# Designing a minibinder against an Acidithiobacillus HAD family hydrolase

The target is a HAD family hydrolase from Acidithiobacillus.

Target sequence: MLTIFLDFDGVLHRESDFWHEFCRLPALEQTLERAGLDQLEIILSTTWRHRLPLAELLEPFSKKLKMRVEGVTPATPANTEYQRWEECHKWLNDNRRSGPWLAIDDTALEFPAGCANLFHVTGDNGISDGELVRLEETIARLTK

Starting binder sequence: RLEGFSNRQILEALYELVKNSSRFRRARLRFQNYYEKHEPGFVLIVYIDENGEAILNEDATEEQADAFLDALFESKDEEFSEELREQAESL

Backbone model:
């Protein structure tokens, strides 16, 4: 079982294109399906979680992917150093997870430099096709 | 912006759409998250509060409202503008 912390903005779509959403979600879903959804649990780390309930966050997800979502990360104070990393760790500890984990995120400054658990998304329109190939390979390695 | 509508009419139309449309809510949440991250002094006129409720900021100056509206229409998205116009016409 691999725990995936999934961000939205900058990952599933371009951060600054507010009216067009989730353009990369279908490709990500296909990649996760190829990697083996039954080996994955998904936790939403998006800042949307501060304002919207989980049911609303899940609206754009396929039924198969929704079934793999176990919740959202907890909040931490605004001045928390490496805030996204701390929130992922808090979730893992609160839920007694000691297995492999990955954060799919475009904001590298929210993680310690060189963090091995960060899958850093740099594609201009969200996660790129090249990044999805590497993600599938990474998941395969972590779920062996 | 929207030809034939005052700034106030546009802001009230946006507020109503954010209250009643999940797509407008998500788009406004993304807008406010972006500006909070990249321009921390930027004043939001229509936004989503910590309880997920749409808010219309009645305390903003005309200058702040103008800046918000300029940012809102920067993308020049025709579908967004048309939905906003239809709402303004209905009010």
């Amino acid at each position: 079982m691999l725990t995936i912390f999934l961000d939205f903005d900058g990952v599933l779509h371009r951060e600054s294109d507010f009216w067009h959403e989730f353009c990369r979600l279908p490709a990500l879903e296909q990649t996760l399906e190829r990697a083996g959804l039954d080996q994955l649990e998904i936790i939403l780390s998006t800042t949307w979680r501060h304002r919207l309930p989980l049911a609303e966050l899940l609206e754009p997800f396929s039924k198969k992917l929704k079934m793999r979502v176990e919740g959202v990360t907890p909040a931490t104070p605004a001045n928390t150093e490496y805030q996204r990393w701390e929130e992922c760790h808090k979730w893992l500890n609160d839920n007694r997870r000691s297995g492999p984990w990955l954060a799919i995120d475009d904001t590298a400054l929210e993680f310690p430099a060189g963090c091995a658990n960060l899958f850093h998304v740099t594609g201009d329109n969200g996660i790129s096709d090249g990044e999805l190939v590497r993600l599938e390979e990474t998941i395969a390695r972590l779920t062996k | 912006r929207l030809e034939g509508f005052s700034n106030r009419q546009i802001l009230e139309a946006l507020y109503e759409l954010v209250k009643n449309s999940s797509r407008f809510r998500r788009a406004r949440l993304r807008f406010q998250n972006y500006y909070e991250k990249h321009e921390p002094g930027f004043v939001l006129i229509v936004y989503i509060d910590e309880n997920g409720e749409a808010i219309l900021n009645e305390d903003a100056t005309e200058e702040q409202a103008d800046a918000f509206l300029d940012a809102l229409f920067e993308s020049k998205d025709e579908e967004f503008s048309e939905e906003l116009r239809e709402q303004a016409e209905s009010l």

All structures here are predictions, and each verdict on binding comes from assessing the modelled interface, not from a measurement.

## 1. Position 24

What does p.Phe24Ala do in the binder's second helix? It is predicted to improve binding greatly, and the variant becomes the current lead.

Phe24 rests against Trp19 in a target loop, and alanine keeps that contact with only a methyl group. The smaller side chain may let the tryptophan settle more comfortably against the helix. The gain comes even though binder Tyr35 loses contact with target Phe18 and binder Asp77 comes near the like-charged target Asp17.

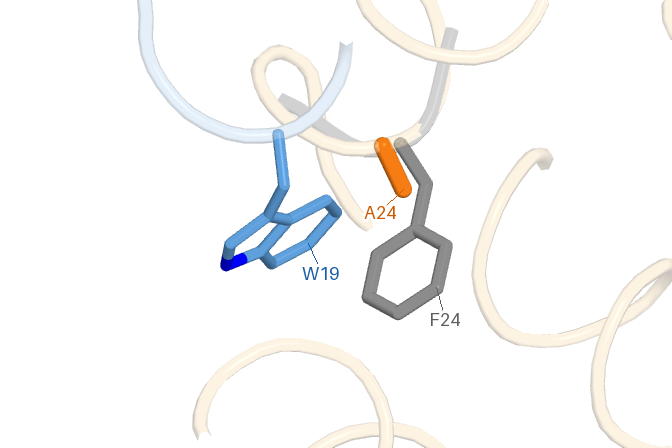
The p.Phe24Ala mutation beside target Trp19, with the old side chain in gray, the new one in orange and the target in blue. Here and below, any dashes link polar atoms that lie close in one sampled model; the text goes by what most predictions agree on, which may be fewer bonds.

## 2. Positions 50 and 52

How does the binder respond to p.Glu50Asp with p.Gly52Ser? Predicted affinity decreases sharply, and neither mutation is kept.

In the current lead, Glu50 sits in a loop and grazes target His50 and Arg51, while Gly52, in the second strand, brushes the same arginine. The variant cannot be placed reliably on the target, so its contacts are unknown. Glycine allows backbone shapes that serine finds harder to adopt, which could matter, but this step cannot separate the two mutations.

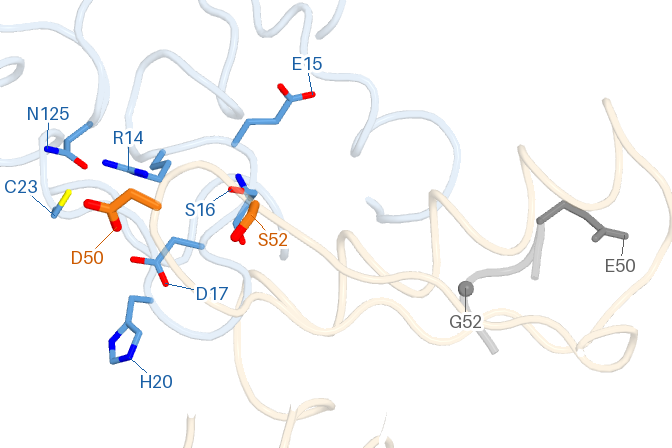
The p.Glu50Asp and p.Gly52Ser variant laid onto the earlier design's pose, with target Arg14, Glu15, Ser16, Asp17, His20, Cys23 and Asn125 drawn.

## 3. Positions 25 and 50

What if p.Glu50Asp is paired with p.Arg25Glu? This combination is predicted to bind far worse, so the current lead stands.

Binder Arg25, in the second helix, lies against target Leu52 and forms a salt bridge with target Glu56. The variant has no dependable binding mode, but glutamate here would put one acid opposite another. Repulsion is a plausible cause, although p.Glu50Asp, shared with the previous step, may also contribute.

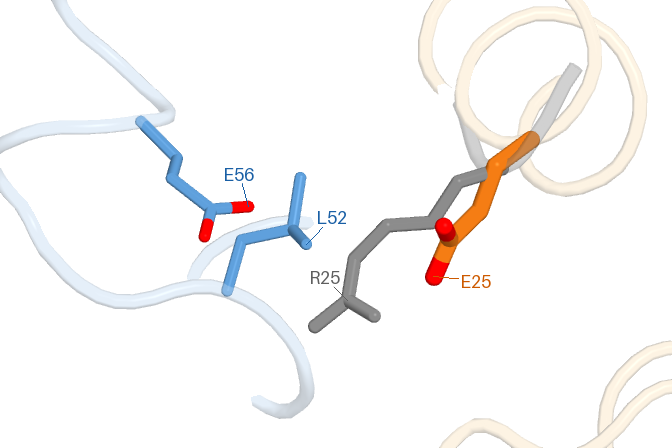
The p.Arg25Glu mutation with target Leu52 and Glu56.

## 4. Position 49

What comes of lengthening an acidic side chain in the first strand with p.Asp49Glu? The mutation is predicted to be deleterious and is dropped.

Both side chains carry the same charge, and both make only glancing contact with target Arg51. The contacts do not explain the decline.

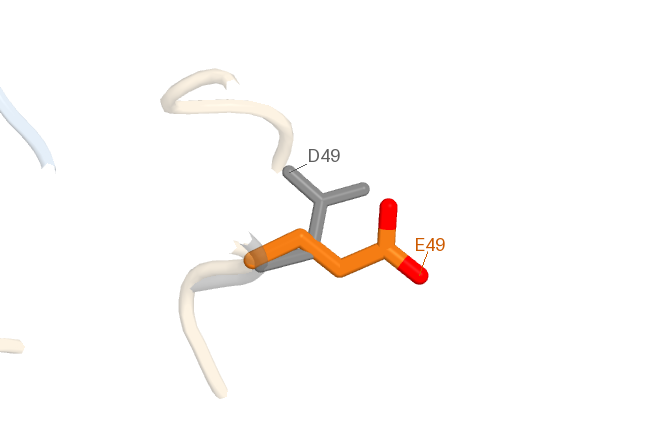
The p.Asp49Glu mutation, with no target residue close enough to be drawn.

## 5. Position 29

How does p.Leu29Glu fare in the second helix? The modelled interface deteriorates, and leucine stays.

Binder Leu29 nestles among target Trp48, Arg51 and Leu52. Glutamate keeps contact with Arg51 and adds a salt bridge to it, but gives up the tryptophan and leucine. Binder Arg25 and Arg26 also lose their salt bridges to target Glu56 and Glu59, respectively, while binder Ala27 reaches target Phe18. The new charge pair apparently cannot repay the lost nonpolar contact and neighbouring salt bridges.

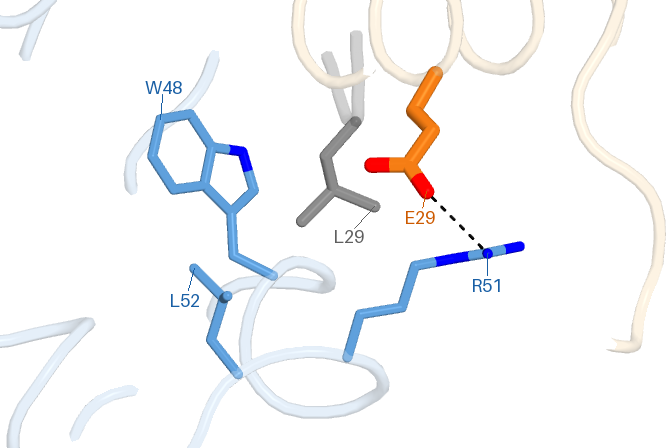
The p.Leu29Glu mutation with target Trp48, Arg51 and Leu52.

## 6. Position 31

What happens when p.Phe31Trp enlarges an aromatic side chain in the same helix? The mutation is predicted to impair binding severely and is not carried forward.

Binder Phe31 lies against target Phe18. With tryptophan, the model finds no trustworthy arrangement of the complex. The larger ring system may not fit the space, though there are no reliable new contacts to confirm this.

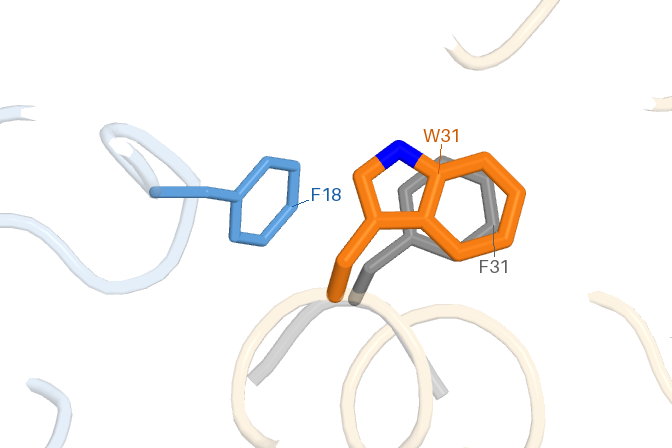
The p.Phe31Trp mutation beside target Phe18.

## 7. Positions 9 and 29

What is the effect of p.Gln9Glu together with p.Leu29Phe? Predicted affinity decreases by a wide margin, leaving the current lead unchanged.

Binder position 9, in the first helix, makes no consistent contact with the target in either form. Phe29 still meets target Trp48 and Arg51 but, like Glu29, misses Leu52. Binder Arg23 and Ala24 lose their side-chain contact with target Trp19, and binder Arg30 trades a hydrogen bond to the backbone of target His20 for one to that of Glu15. Binder Tyr35 and Leu72 pick up target Phe18 and Trp19, respectively.

Leucine's shape may suit this patch better than a flat ring, but a contribution from p.Gln9Glu cannot be excluded.

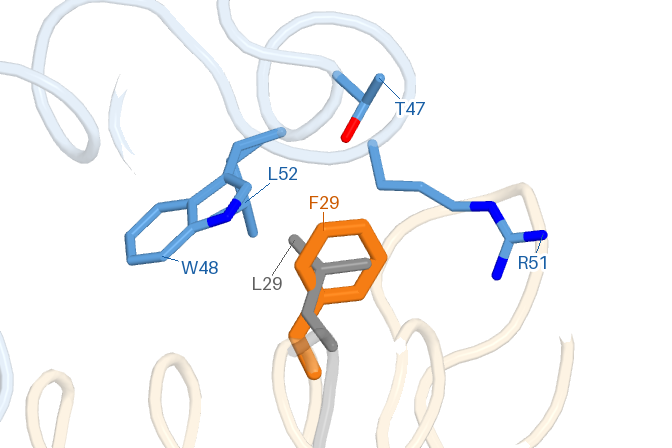
The p.Leu29Phe mutation with target Thr47, Trp48, Arg51 and Leu52.

## 8. Position 28

How does p.Arg28Lys, an exchange of positive residues in the second helix, turn out? The variant is predicted to bind worse and is set aside.

Arg28 only skims target Phe18, and lysine has no lasting contact with the target. Binder Arg23 and Glu83 stop resting against target Trp19, while binder Tyr35 regains Phe18. The cost may be indirect, arising from a looser fit around the tryptophan.

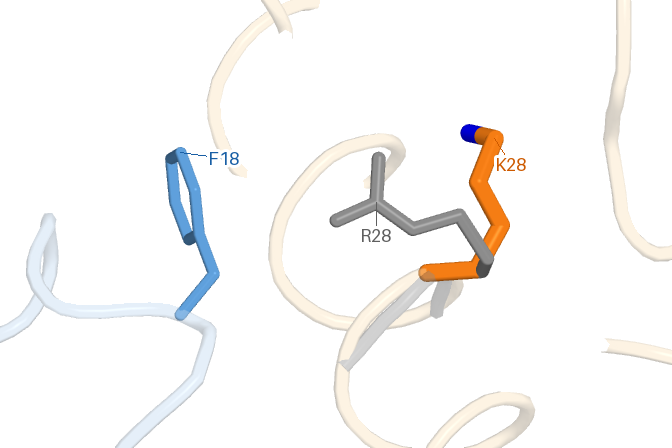
The p.Arg28Lys mutation beside target Phe18.

## 9. Positions 24 and 77

What follows from combining p.Ala24Leu with p.Asp77Gly? The pair is predicted to be strongly deleterious, and both mutations are discarded.

In the current lead, Ala24 and the loop residue Asp77 both touch target Trp19. Asp77 also hydrogen-bonds to target His20, despite lying near the negative charge of target Asp17. The variant yields no credible docked structure. Leucine may crowd the tryptophan, and glycine removes a hydrogen-bonding side chain, so either could be responsible.

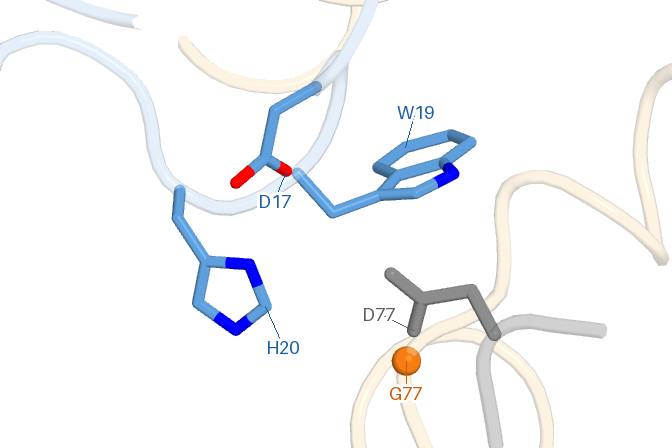
The p.Asp77Gly mutation with target Asp17, Trp19 and His20.

## 10. Positions 30 and 77

Where do p.Arg30Asn and p.Asp77Thr take the design? It is predicted to bind much worse, and the current lead is retained.

Binder Arg30 reaches from the second helix to form a salt bridge with target Asp9. It hydrogen-bonds to target His13 and to the backbone of Arg14, Asp17, Phe18 and His20, and lies against His13, Phe18 and Trp48. No reliable complex emerges for the variant. Short, neutral asparagine is unlikely to reproduce this network, though the simultaneous loss of Asp77 prevents a firm attribution.

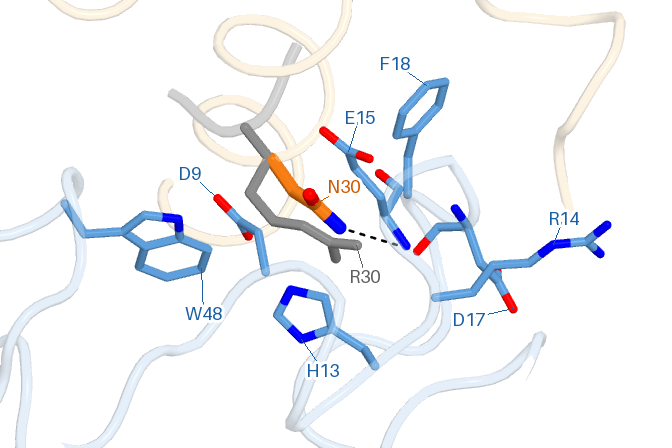
The p.Arg30Asn mutation with target Asp9, His13, Arg14, Glu15, Asp17, Phe18 and Trp48.

## 11. Positions 9 and 24

What results when p.Gln9Glu accompanies p.Ala24Phe, a return to the starting residue? The modelled interface deteriorates markedly, so Gln9 and Ala24 remain.

Position 9 again has no regular partner on the target. Phe24, for all its size, only grazes target Trp19. Binder Arg23 no longer rests against that tryptophan, and binder Arg30 loses its hydrogen bond to the backbone of target His20, although binder Asp77 is no longer near target Asp17. Together with step 1, this suggests that bulk at position 24 disturbs the fit, though p.Gln9Glu may share the blame.

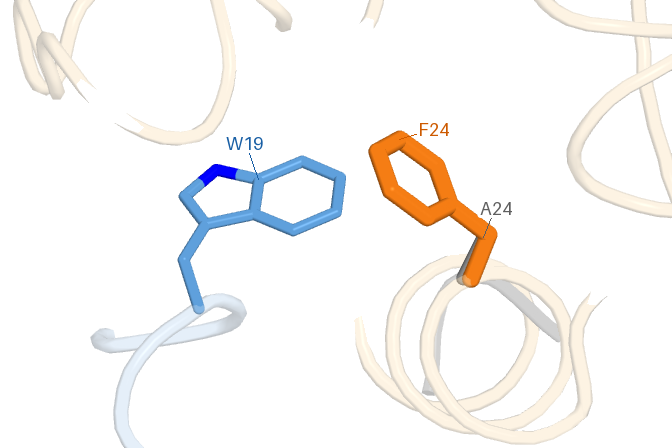
The p.Ala24Phe mutation beside target Trp19.

## 12. Positions 35 and 83

What do p.Tyr35Arg and p.Glu83His do together? Predicted affinity increases, and both enter the current lead.

Position 35, in the second helix, has no persistent target contact before or after. In the fourth helix, His83 touches target Trp19, as Glu83 does. Binder Ala27 gains contact with target Phe18, while binder Arg26 stops lying against target Glu21.

A histidine ring may be a better neighbour for tryptophan than a carboxylate, and both mutations make the binder less negative near an acid-rich target surface. Neither can be credited alone.

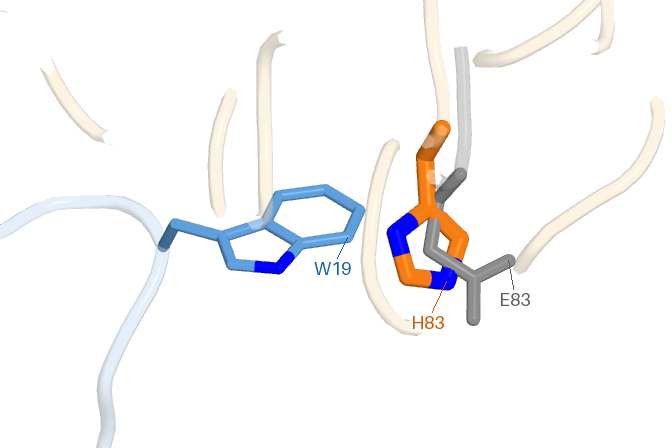
The p.Glu83His mutation beside target Trp19.

## 13. Positions 28 and 76

How does the design fare with p.Arg28Val and p.Lys76Phe? The pair is predicted to be beneficial, and this variant takes over as the current lead.

Neither Arg28 nor Val28 holds a contact with the target in this comparison. Lys76, in a binder loop, is also unengaged, but Phe76 lies against both target Phe18 and Trp19. Binder Ser75 joins in against Phe18, and binder Asp77 is no longer near target Asp17. Binder Ala24 and Ala27 lose their contacts with Trp19 and Phe18, respectively.

Covering these aromatic side chains with another ring is a likely source of the gain, although valine may also help.

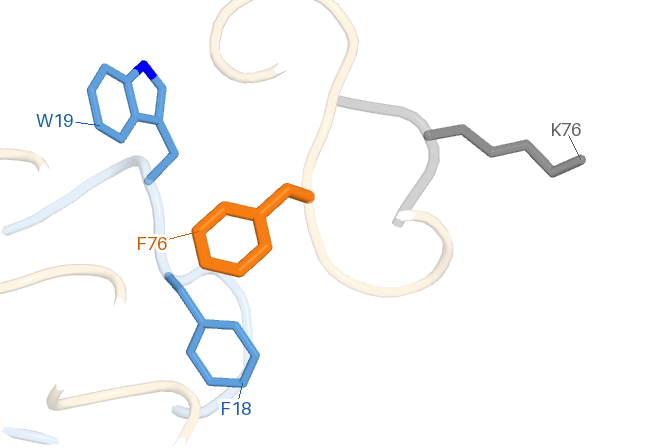
The p.Lys76Phe mutation with target Phe18 and Trp19, the old binder laid onto the new pose.

## 14. Positions 50 and 80

What is the outcome of p.Glu50Ser with p.Phe80Leu? These mutations are predicted to impair binding and are not adopted.

Ser50 grazes target His50 and Arg51 just as Glu50 does, and Leu80, in the fourth helix, keeps the contact with target Trp19. Binder Arg23 even gains a salt bridge to target Glu21, binder His38 a hydrogen bond to target Glu15, and binder Asp77 closer contact with target His20. These contacts do not account for the decline. Losing either a ring beside Trp19 or a negative charge near Arg51 might matter.

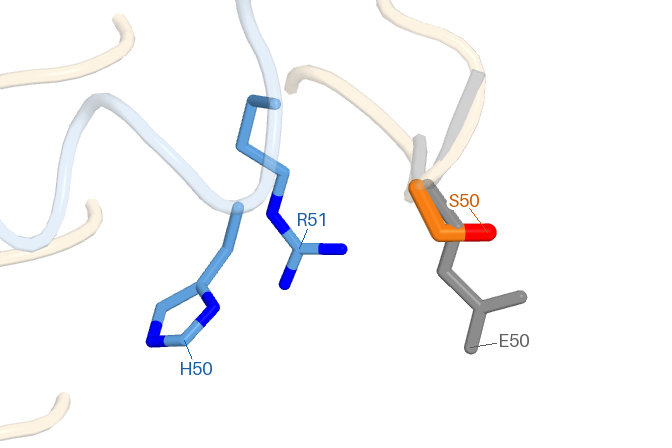
The p.Glu50Ser mutation with target His50 and Arg51.

## 15. Position 76

What does p.Phe76Met do on its own? The variant is predicted to bind far worse, and phenylalanine is kept.

Methionine is also hydrophobic, yet it holds on to neither target Phe18 nor Trp19. New contacts from binder Ala27 to Phe18, and from binder Asp77 to Trp19 and His20, do not compensate. This single mutation isolates the importance of Phe76 in the current lead, whose rigid ring probably fits the site better than a flexible chain.

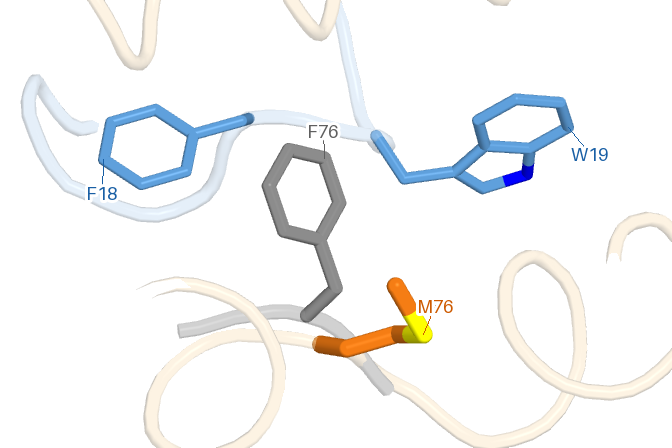
The p.Phe76Met mutation with target Phe18 and Trp19.

## 16. Positions 27 and 76

What about p.Ala27Val alongside p.Phe76Tyr? Predicted affinity decreases steeply, and the current lead is unchanged.

In the second helix, Ala27 touches target Trp19, whereas Val27 meets Phe18 instead. Tyr76 keeps neither of Phe76's contacts. Binder Arg23 stops resting against Trp19, Ser75 leaves Phe18, and Gly52 loses its backbone hydrogen bond to target Arg51. Binder Leu72 now touches and hydrogen-bonds to Trp19, and binder Arg26 reaches target Phe22.

Valine's branching, tyrosine's hydroxyl or both may force this rearrangement. An aromatic residue at position 76 is evidently no guarantee of a good modelled fit.

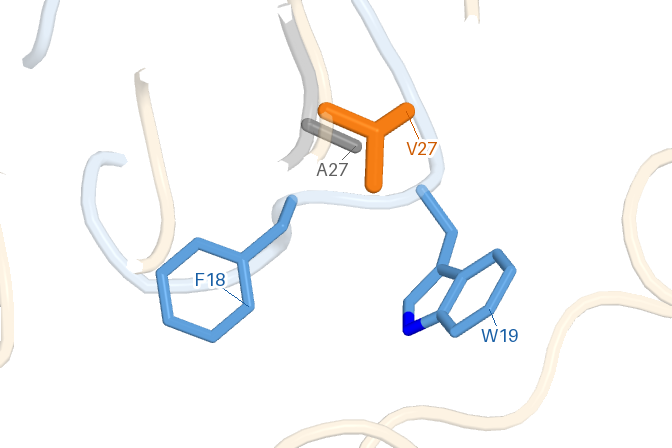
The p.Ala27Val mutation with target Phe18 and Trp19.

## The best design and what the predictions favor

The best design comes from step 13 and carries p.Phe24Ala, p.Arg28Val, p.Tyr35Arg, p.Lys76Phe and p.Glu83His. It is predicted to bind far better than the starting binder, with a confidently modelled interface.

Final binder sequence: RLEGFSNRQILEALYELVKNSSRARRAVLRFQNYREKHEPGFVLIVYIDENGEAILNEDATEEQADAFLDALFESFDEEFSEHLREQAESL

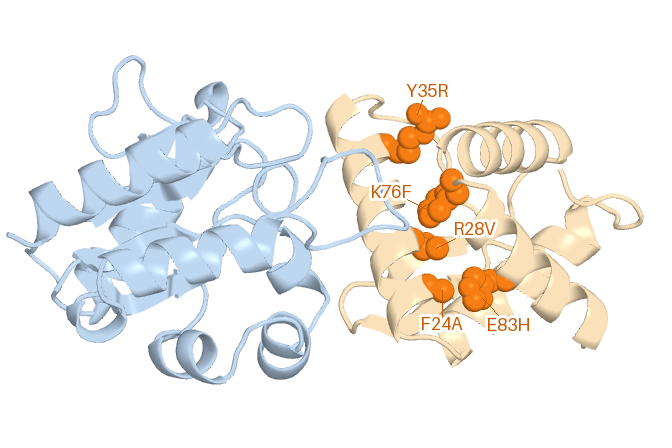
The whole final complex, with the target in pale blue, the binder in pale orange and side chains that differ from the start as orange spheres.

The predictions favor a close, uncrowded fit around target Phe18 and Trp19. Binder Phe76 spans both, Phe31 and Tyr34 meet Phe18, and Arg23, Ala27, Glu79, Phe80 and His83 surround Trp19. Position 24 does best with a small side chain, while a second patch, formed by target Trp48, Arg51 and Leu52, prefers leucine at binder position 29.

The modelled interface also pairs positive binder residues with target acids: Arg30 with Asp9, Arg25 with Glu56, Arg26 with Glu21 and Glu56, and Lys37 with Glu15. Arg30 additionally grips the target's loop backbone, while binder Asn33 and Asp77 hydrogen-bond to target Thr47 and His20.

The predictions disfavor extra bulk at binder positions 24 and 31, an acid at 29, methionine at 76, and even the conservative p.Asp49Glu and p.Arg28Lys. More tentatively, since these changes come only in pairs, they argue against enlarging Ala27 or Leu29, putting tyrosine at 76, and replacing Arg25, Arg30, Glu50, Gly52, Asp77 or Phe80.